# Shaping a minibinder for the Rho-GAP domain of gacZ

A glutamine stands next to a patch of isoleucines on the Rho-GAP domain of gacZ, a Rho GTPase-activating protein from Dictyostelium discoideum. That patch and a nearby acidic stretch form the site for a 66-residue minibinder. All structures and effects on binding here are computed, not measured.

Target sequence: IPLEEAVKKSATLHPLIPDVIYKSIEYIREKGIQEEGIFRLSGSANAITLLKNEFDRGVNVDLYQQLDQHVVSGILKLYLRQIPETLFTQDFGEELEELRVGGNSSDAISKRIAGSIILLQRLPESNRCILHYLCNLLNAISFEPSTKMGTVNLAIVFAPTLGVSVEVMTCLISYYDEIFGIQTYNYNS

Starting binder: SYEALFEVLAERGGPWERLSEPAREQIVRLARRRPDEARAVWERQARESPDPDVRDFARNALEALG

This is the structural model for those sequences.
């Protein structure tokens, strides 16, 4: 279902984030932050589909009963791929392409950071909030050596999931502090 | 160096008033990491840019920086 509808129906823990996304990110932050291959490795496809369907039916799912972190990361990725419009929407194709080009030159990186800041403020509030919340987690994972998931590895996973280039996704993760700032996805802190 | 970042922010940000409050706060927070660089870039842009939106962004960002 569309993200705006999902927020209205299932955002009980954070007012801008569907519970499936919020619970998955919090679980991984607590239980998966040091897990080797998190987001790259796959959990059981049947378990992922079953739990995702329970979320879709409005069941109050307790993810802390799940012992396999790769099932939870799988649910998050599956949900993000299945929303009808990606978090970047369909309105910013030219802007995203402009951010992609230039390789890894200092000029290209500066343009990506600045352009990402500007593009994110033009997104719907829930989209921006979810990206902030997700990239906070991905940045934290990238600093945990035990995961073996650096920024490029995470970007390779999430670029197709979110419908953006690896270059832009790498920038969002690597320059999280510059792009999203310290003020935070967490309204209740 | 943050100078290129500050320059592109003004060039692409549009009028300061049209930015969301979180975006304005984030831009100021970045500038406070390198305030001399931000001031140098935005003072030049406020004075010299041919684009009135860039001048507007630069002037307001400088005021917000303090």
């Amino acid at each position: 279902i569309p993200l705006e509808e999902a927020v209205k129906k299932s955002a009980t823990l954070h007012p801008l984030i569907p519970d499936v996304i919020y619970k998955s990110i919090e679980y991984i932050r607590e239980k998966g932050i040091q897990e080797e291959g998190i987001f790259r490795l796959s959990g059981s496809a049947n378990a992922i589909t079953l739990l995702k369907n329970e979320f879709d039916r409005g069941v109050n799912v307790d993810l802390y009963q799940q012992l396999d972190q790769h099932v939870v990361s799988g649910i998050l990725k599956l949900y993000l791929r299945q929303i009808p419009e990606t978090l970047f929407t369909q309105d910013f194709g030219e802007e995203l392409e402009e951010l992609r080009v230039g390789g890894n030159s200092s000029d290209a990186i500066s343009k990506r950071i600045a352009g990402s800041i500007i593009l994110l403020q033009r997104l719907p509030e829930s989209n921006r909030c979810i990206l902030h919340y997700l990239c906070n987690l991905l940045n934290a994972i990238s600093f945990e050596p035990s995961t073996k998931m650096g920024t490029v590895n995470l970007a390779i996973v999430f670029a197709p999931t979110l419908g953006v280039s690896v270059e832009v996704m790498t920038c969002l993760i690597s320059y999280y502090d510059e792009i999203f700032g310290i003020q935070t996805y967490n309204y209740n802190s | 160096s943050y100078e290129a970042l500050f320059e592109v922010l003004a060039e692409r940000g549009g009028p300061w008033e049209r930015l969301s409050e979180p975006a304005r706060e984030q831009i100021v927070r970045l500038a406070r990491r390198r305030p001399d660089e931000a001031r140098a870039v935005w003072e030049r842009q406020a004075r010299e840019s041919p684009d009135p939106d860039v001048r507007d962004f630069a002037r307001n960002a400088l005021e917000a920086l303090g």

The binder's first helix lays L5, V8 and L9 against the target around I113, A114, I117 and I118. Its loop meets target Q121, and its second helix reaches target E178 and I179. Each round makes replacements in the incumbent, the best design so far, and only improvements are carried forward.

## The second helix

Does P22H bring stronger predicted binding than the starting design has? No, the two are about level. The proline, early in the binder's second helix, has no steady target contact, while histidine rests against target I182. Binder R29 also gains a salt bridge and a backbone hydrogen bond with target D177. These additions yield no clear benefit, and the starting design stays.

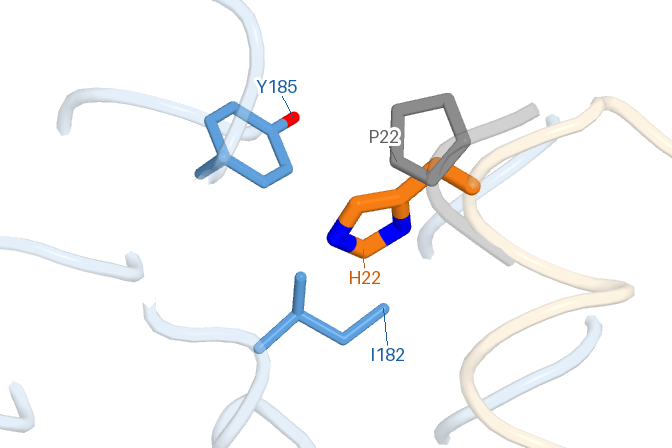
P22H near target I182 and Y185, with the old side chain gray, the new one orange and target residues blue. Only one of the repeated predictions is pictured each time, with dashes for its possible hydrogen bonds; the text goes by what most predictions agree on, which may be fewer bonds.

Could P22H+Q26N give the binder a tighter hold? Yes, the predicted hold is tighter, and this becomes the incumbent. Binder Q26 hydrogen-bonds to the backbone of target E178 and leans on I179; the shorter asparagine bonds to the backbone of both. H22 now bonds to the target's F180 backbone, and R29 again engages D177. Since P22H alone changes little, Q26N appears to make the difference, perhaps by placing its amide better, though it may need H22 alongside.

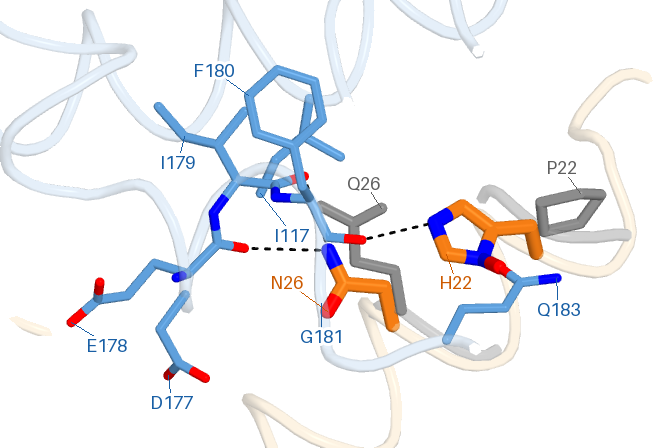
Q26N and P22H beside the target stretch from D177 to G181.

Does L30W compromise binding? Yes, predicted binding suffers badly. The leucine, farther along the second helix, lies against target E178, but with tryptophan the binder has no reliable placement. The large ring system may simply not fit.

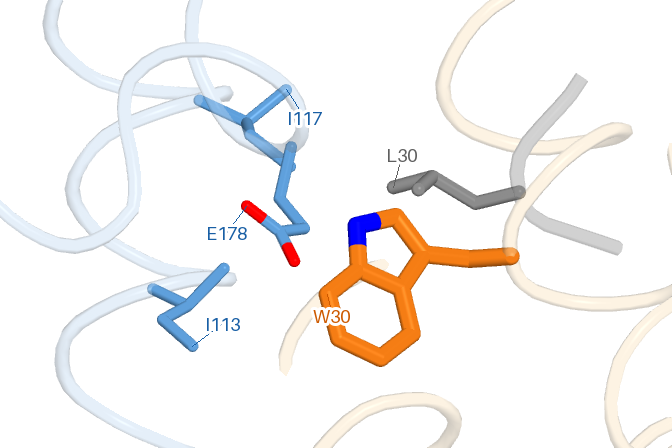
L30W with target I113, I117 and E178.

Does R29Y help or harm? It greatly harms predicted binding. Tyrosine touches target I182 but gives up the arginine's salt bridge and backbone hydrogen bond with D177. One helical turn away, binder R33 loses the salt bridge it makes to D177 in the incumbent. A neutral ring seems a poor partner for this acidic spot.

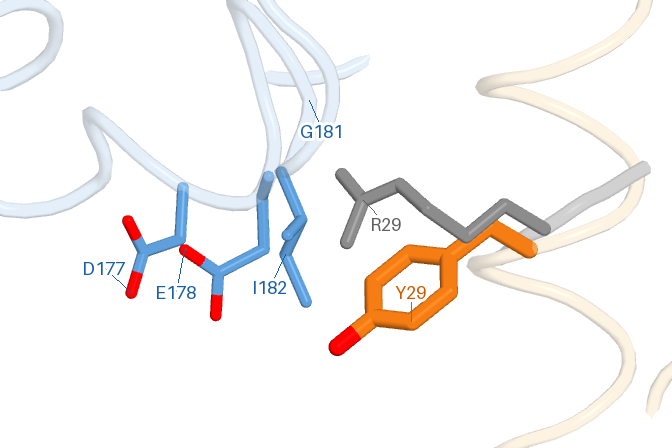
R29Y near target D177, E178, G181 and I182.

## The first helix and its partners

Does G13F strengthen binding over the incumbent's? No, computed binding is far weaker. This glycine in the first helix only grazes target I118, and the phenylalanine variant finds no dependable pose. A ring might seem suited to an isoleucine patch, but there may be no room, or the binder may need glycine's flexible backbone here.

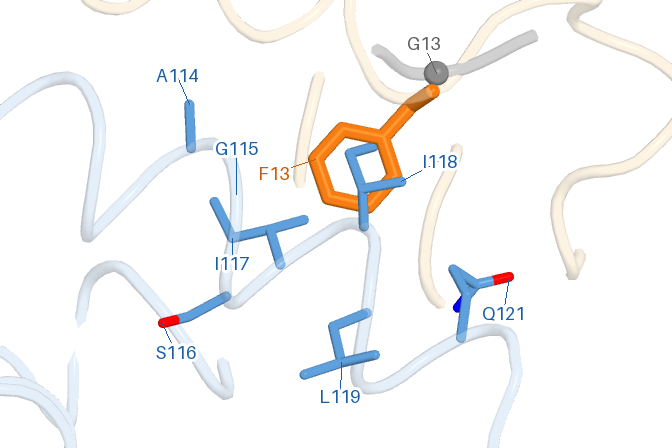
G13F, laid onto the earlier design's pose, near target I117, I118 and Q121.

Could V8R+L9E tighten the hold? No, the modelled hold is much looser. Binder V8 sits against target K111 and A114, and L9 covers A114, I117 and I118. With both replaced, the complex is uncertain. Charges are costly to bury on a nonpolar surface, which probably explains the loss, although the blame cannot be divided between the replacements.

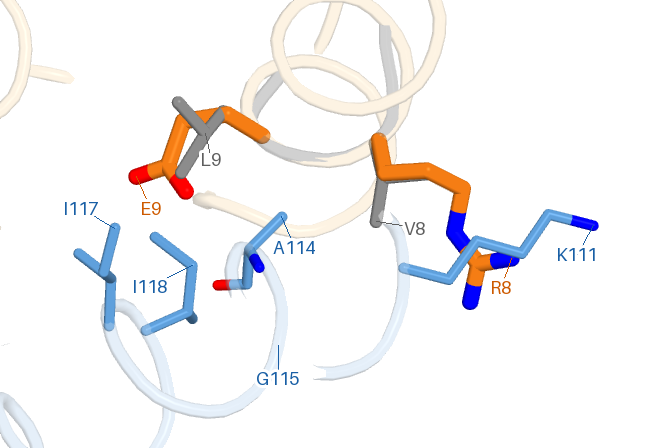
V8R+L9E, laid onto the earlier design's pose, facing target K111, A114, I117 and I118.

Does L5F+N26K compromise binding? Yes, severely, in the prediction. In the first helix, phenylalanine extends the leucine's contact with target I113 to A114 and I117. In the second, lysine reaches I117 and keeps the bond to the I179 backbone but drops the one to E178.

Binder A4 gains contact with target D107 and K111, and R12 with I118. However, L9 leaves I117, and H22 and R29 lose their hydrogen bonds to the target backbone. The new packing apparently fails to repay these losses, and neither replacement can be singled out.

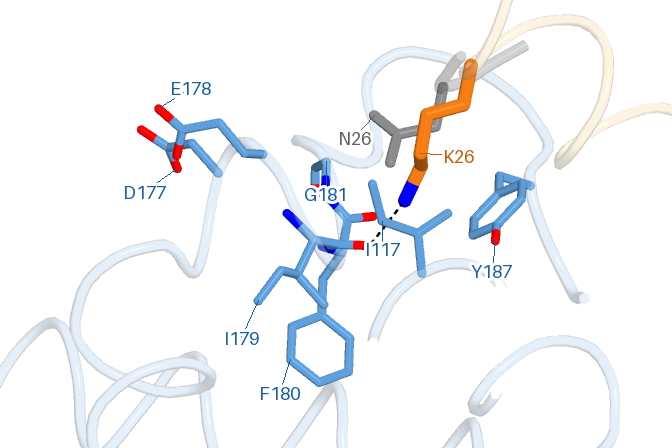
N26K among target I117, E178, I179 and F180.

## Along the second helix

Is R29M a help or a harm? A harm: predicted binding is plainly weaker. Methionine is long and flexible like arginine, yet it only brushes target I182 and Q183. The arginine's bonds to D177 go, as does binder R33's salt bridge there. Length without charge seems insufficient.

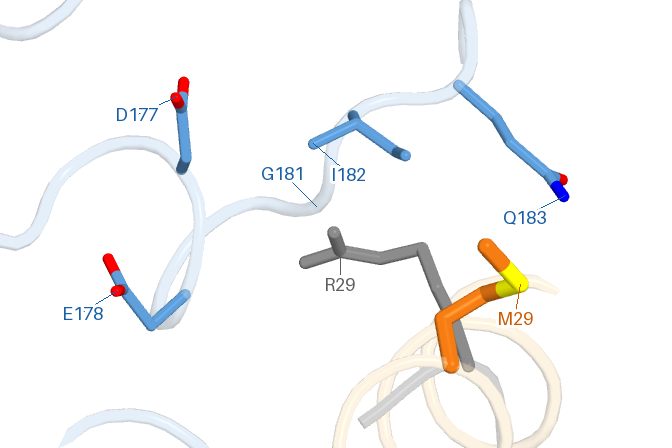
R29M near target D177, I182 and Q183.

Does A23Q bring stronger binding? No, binding is predicted to weaken sharply. The small alanine nestles against target Q121. Glutamine instead hydrogen-bonds to the target backbone at G181 and Q183, with the binder in a different pose. The longer side chain probably cannot fit the original seat, so its new bonds belong to a less favorable arrangement.

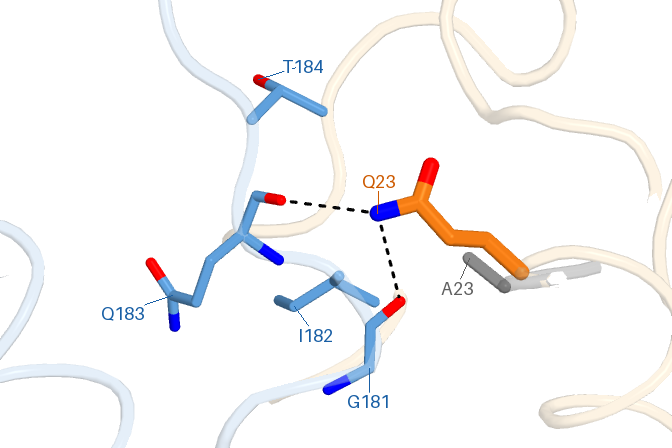
A23Q near target G181 and Q183, with the old binder laid onto the new pose.

Could L30R give a firmer hold? No, the expected hold is far looser. Arginine keeps the leucine's contact with target E178 and adds a salt bridge to it, but the binder's pose changes. Together with L30W, this suggests that the position suits a moderate nonpolar side chain, even beside an acid.

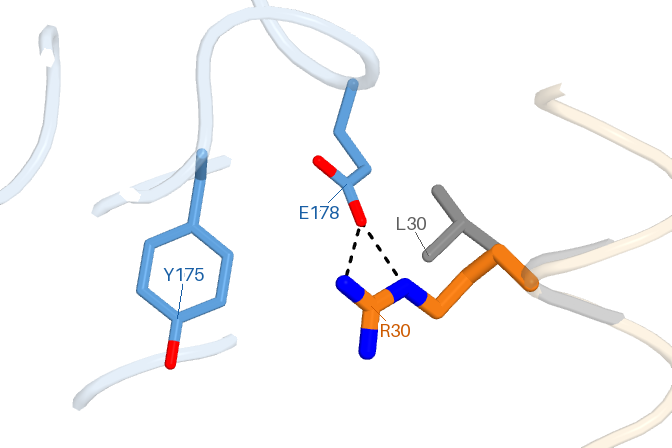
L30R with target Y175 and E178, with the old binder laid onto the new pose.

## The binder residue facing target I113

Does L5E compromise binding? Yes, the computed loss is large. Leucine offers target I113 a nonpolar partner, whereas the glutamate variant has no trustworthy placement. A carboxylate here would probably shed water without gaining a partner in return.

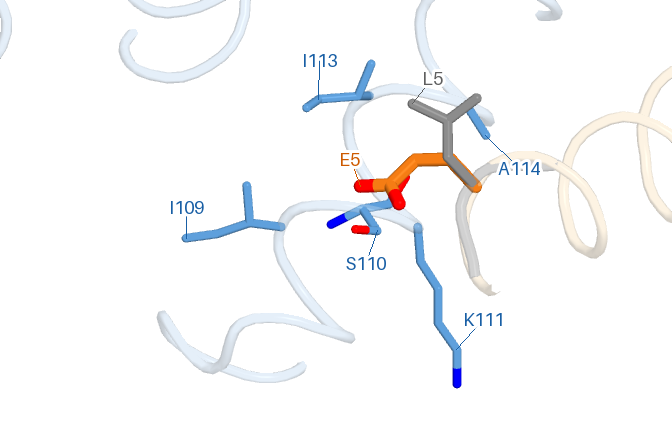
L5E, laid onto the earlier design's pose, near target S110, I113 and A114.

Does L5Y help or harm? It does great harm to predicted binding. The leucine's contact with target I113 again gives way to an uncertain complex. Tyrosine may be too bulky or its hydroxyl too polar. Across the variants here, leucine's size and nonpolar character both seem to matter, though L5F is never tested alone.

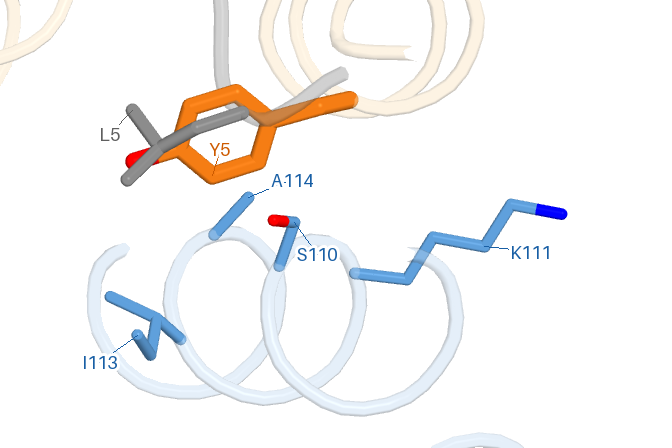
L5Y beside target S110, K111, I113 and A114.

## The binder residue facing target D177

Does R29V improve on the incumbent's binding? No, predicted binding is plainly weaker. Valine makes no lasting target contact where arginine bonds to D177. Binder R33 loses its bridge to D177 too, and H22 its bond to the F180 backbone. Tyrosine, methionine and valine all cost R33 that bridge, suggesting that R29 also holds its neighbor in position.

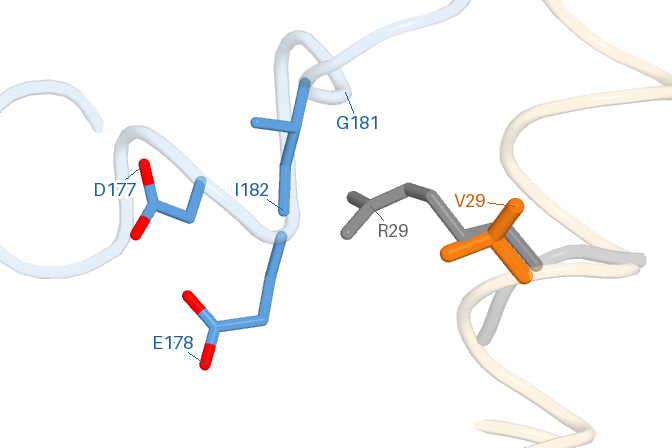
R29V near target D177, E178, G181 and I182.

## The loop at target Q121

Could S20H tighten the binder's hold? Yes, the modelled hold is tighter, and H20 joins H22 and N26 in the incumbent. The serine, in the loop between the helices, hydrogen-bonds to target Q121. With histidine, the binder's backbone bonds to Q121 while the residue also presses against it, and binder R12 gains contact with target I118. The flat ring plausibly adds a snug surface that serine is too small to supply.

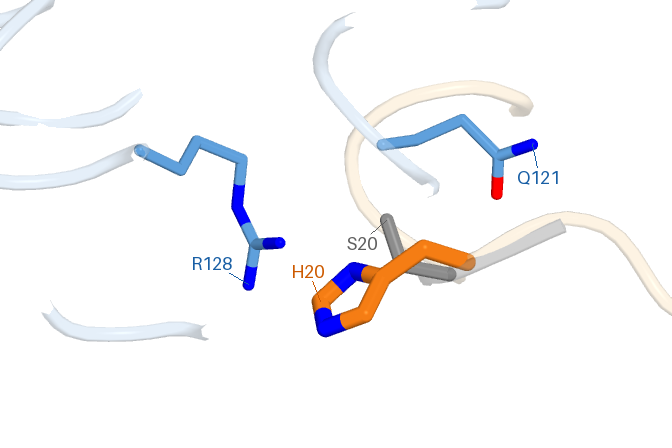
S20H with target Q121 and R128.

Does H20Q compromise binding? Yes, heavily, according to the prediction. The histidine's packing and backbone bond with target Q121 give way to an unreliable pose. Glutamine can also form hydrogen bonds, so the ring's shape may matter. The contacts do not explain why glutamine fares so poorly when serine is tolerated.

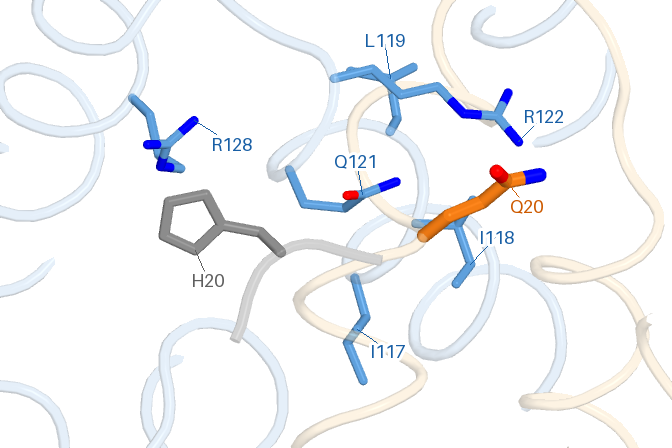
H20Q, laid onto the earlier design's pose, near target I118, Q121, R122 and R128.

## The edges of the interface

Does G13L+R33K help or harm? It harms predicted binding greatly. In the first helix, leucine lies against target I118 and Q121, where glycine hardly reaches I118. In the second, lysine merely skims target D177, losing the arginine's salt bridges to D177 and E178.

Binder Y2 gains a hydrogen bond to target E178 and L5 touches A114, but V8 leaves K111, L9 leaves I118 and R12 loses its bridge to E98. Leucine may be prying the first helix out of place, or lysine may be a poor stand-in for arginine; this round cannot separate the two.

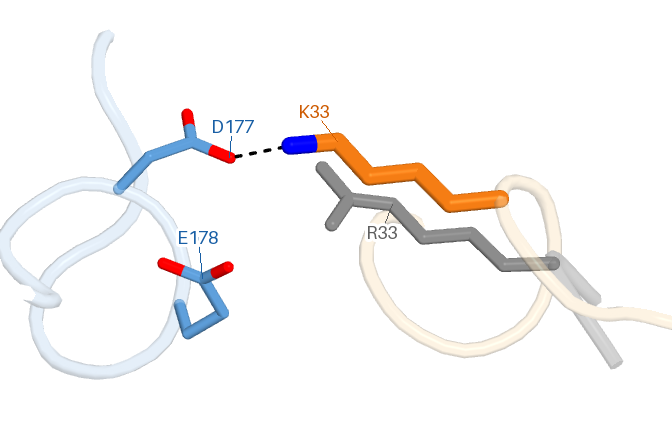
R33K beside target D177 and E178.

Does R12E bring stronger binding? No, computed binding is much weaker. This first-helix arginine forms a salt bridge with target E98, lies along I118 and hydrogen-bonds through its backbone to R122. Glutamate keeps only a faint touch on I118. It is shorter and shares E98's charge, so it probably loses both reach and attraction.

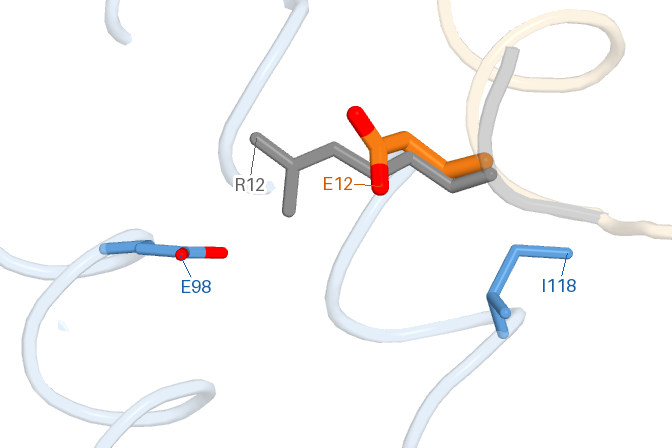
R12E with target E98 and I118.

Could A4V give the binder a tighter hold? Yes, a tighter hold is predicted, and the replacement is kept. Near the start of the first helix, alanine just grazes target D107 and S110, while valine settles against S110 and K111. Its added methyl groups seem to fill spare room at the rim without introducing a charge.

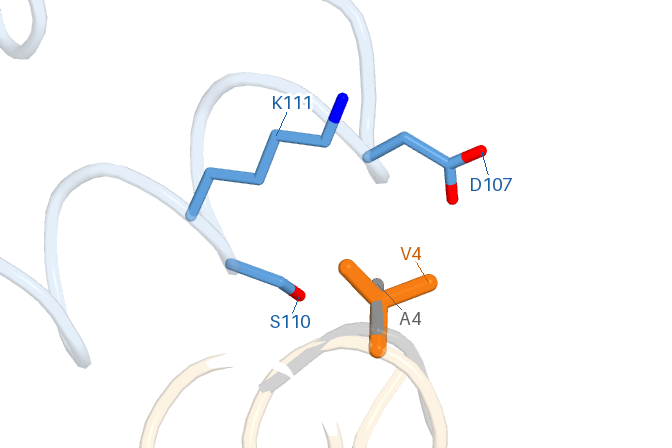
A4V with target D107, S110 and K111.

## What the target asks of a binder

The best design carries A4V+S20H+P22H+Q26N. Its interface is confidently modelled, and its predicted binding is far better than that of the starting design.

Final binder: SYEVLFEVLAERGGPWERLHEHARENIVRLARRRPDEARAVWERQARESPDPDVRDFARNALEALG

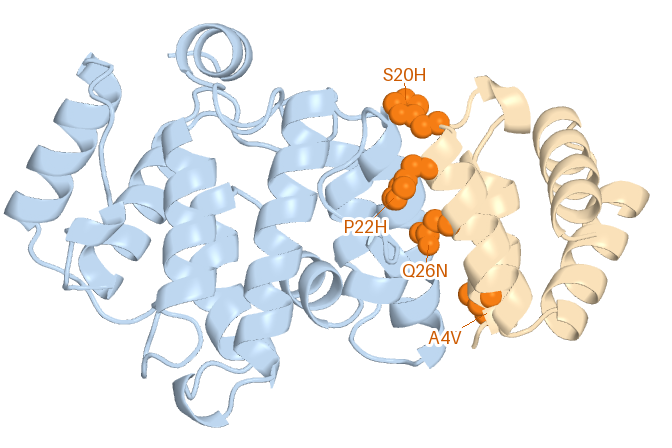
The final complex, with the target pale blue, the binder pale orange and side chains that differ from the start as orange spheres.

Against the target helix running from S110 to I118, the predictions favor moderate aliphatic side chains: binder V4, L5, V8 and L9. Around target Q121, they favor a histidine at binder position 20 and a small alanine at 23. The exposed target backbone from E178 to F180 suits hydrogen-bonding partners, namely N26 accompanied by H22.

For the target's acids, the predictions favor arginines: binder R12 for E98, R29 for D177, and R33 for D177 and E178, although R33 is only replaced in combination. Binder L30 is best left as a nonpolar neighbor to E178.

The changes to avoid, by these predictions, are charges on the isoleucine patch, loss of those arginines, and extra bulk at binder positions 5, 13, 23 and 30. A new hydrogen bond or salt bridge appears to be worth little if the binder must leave its pose to make it.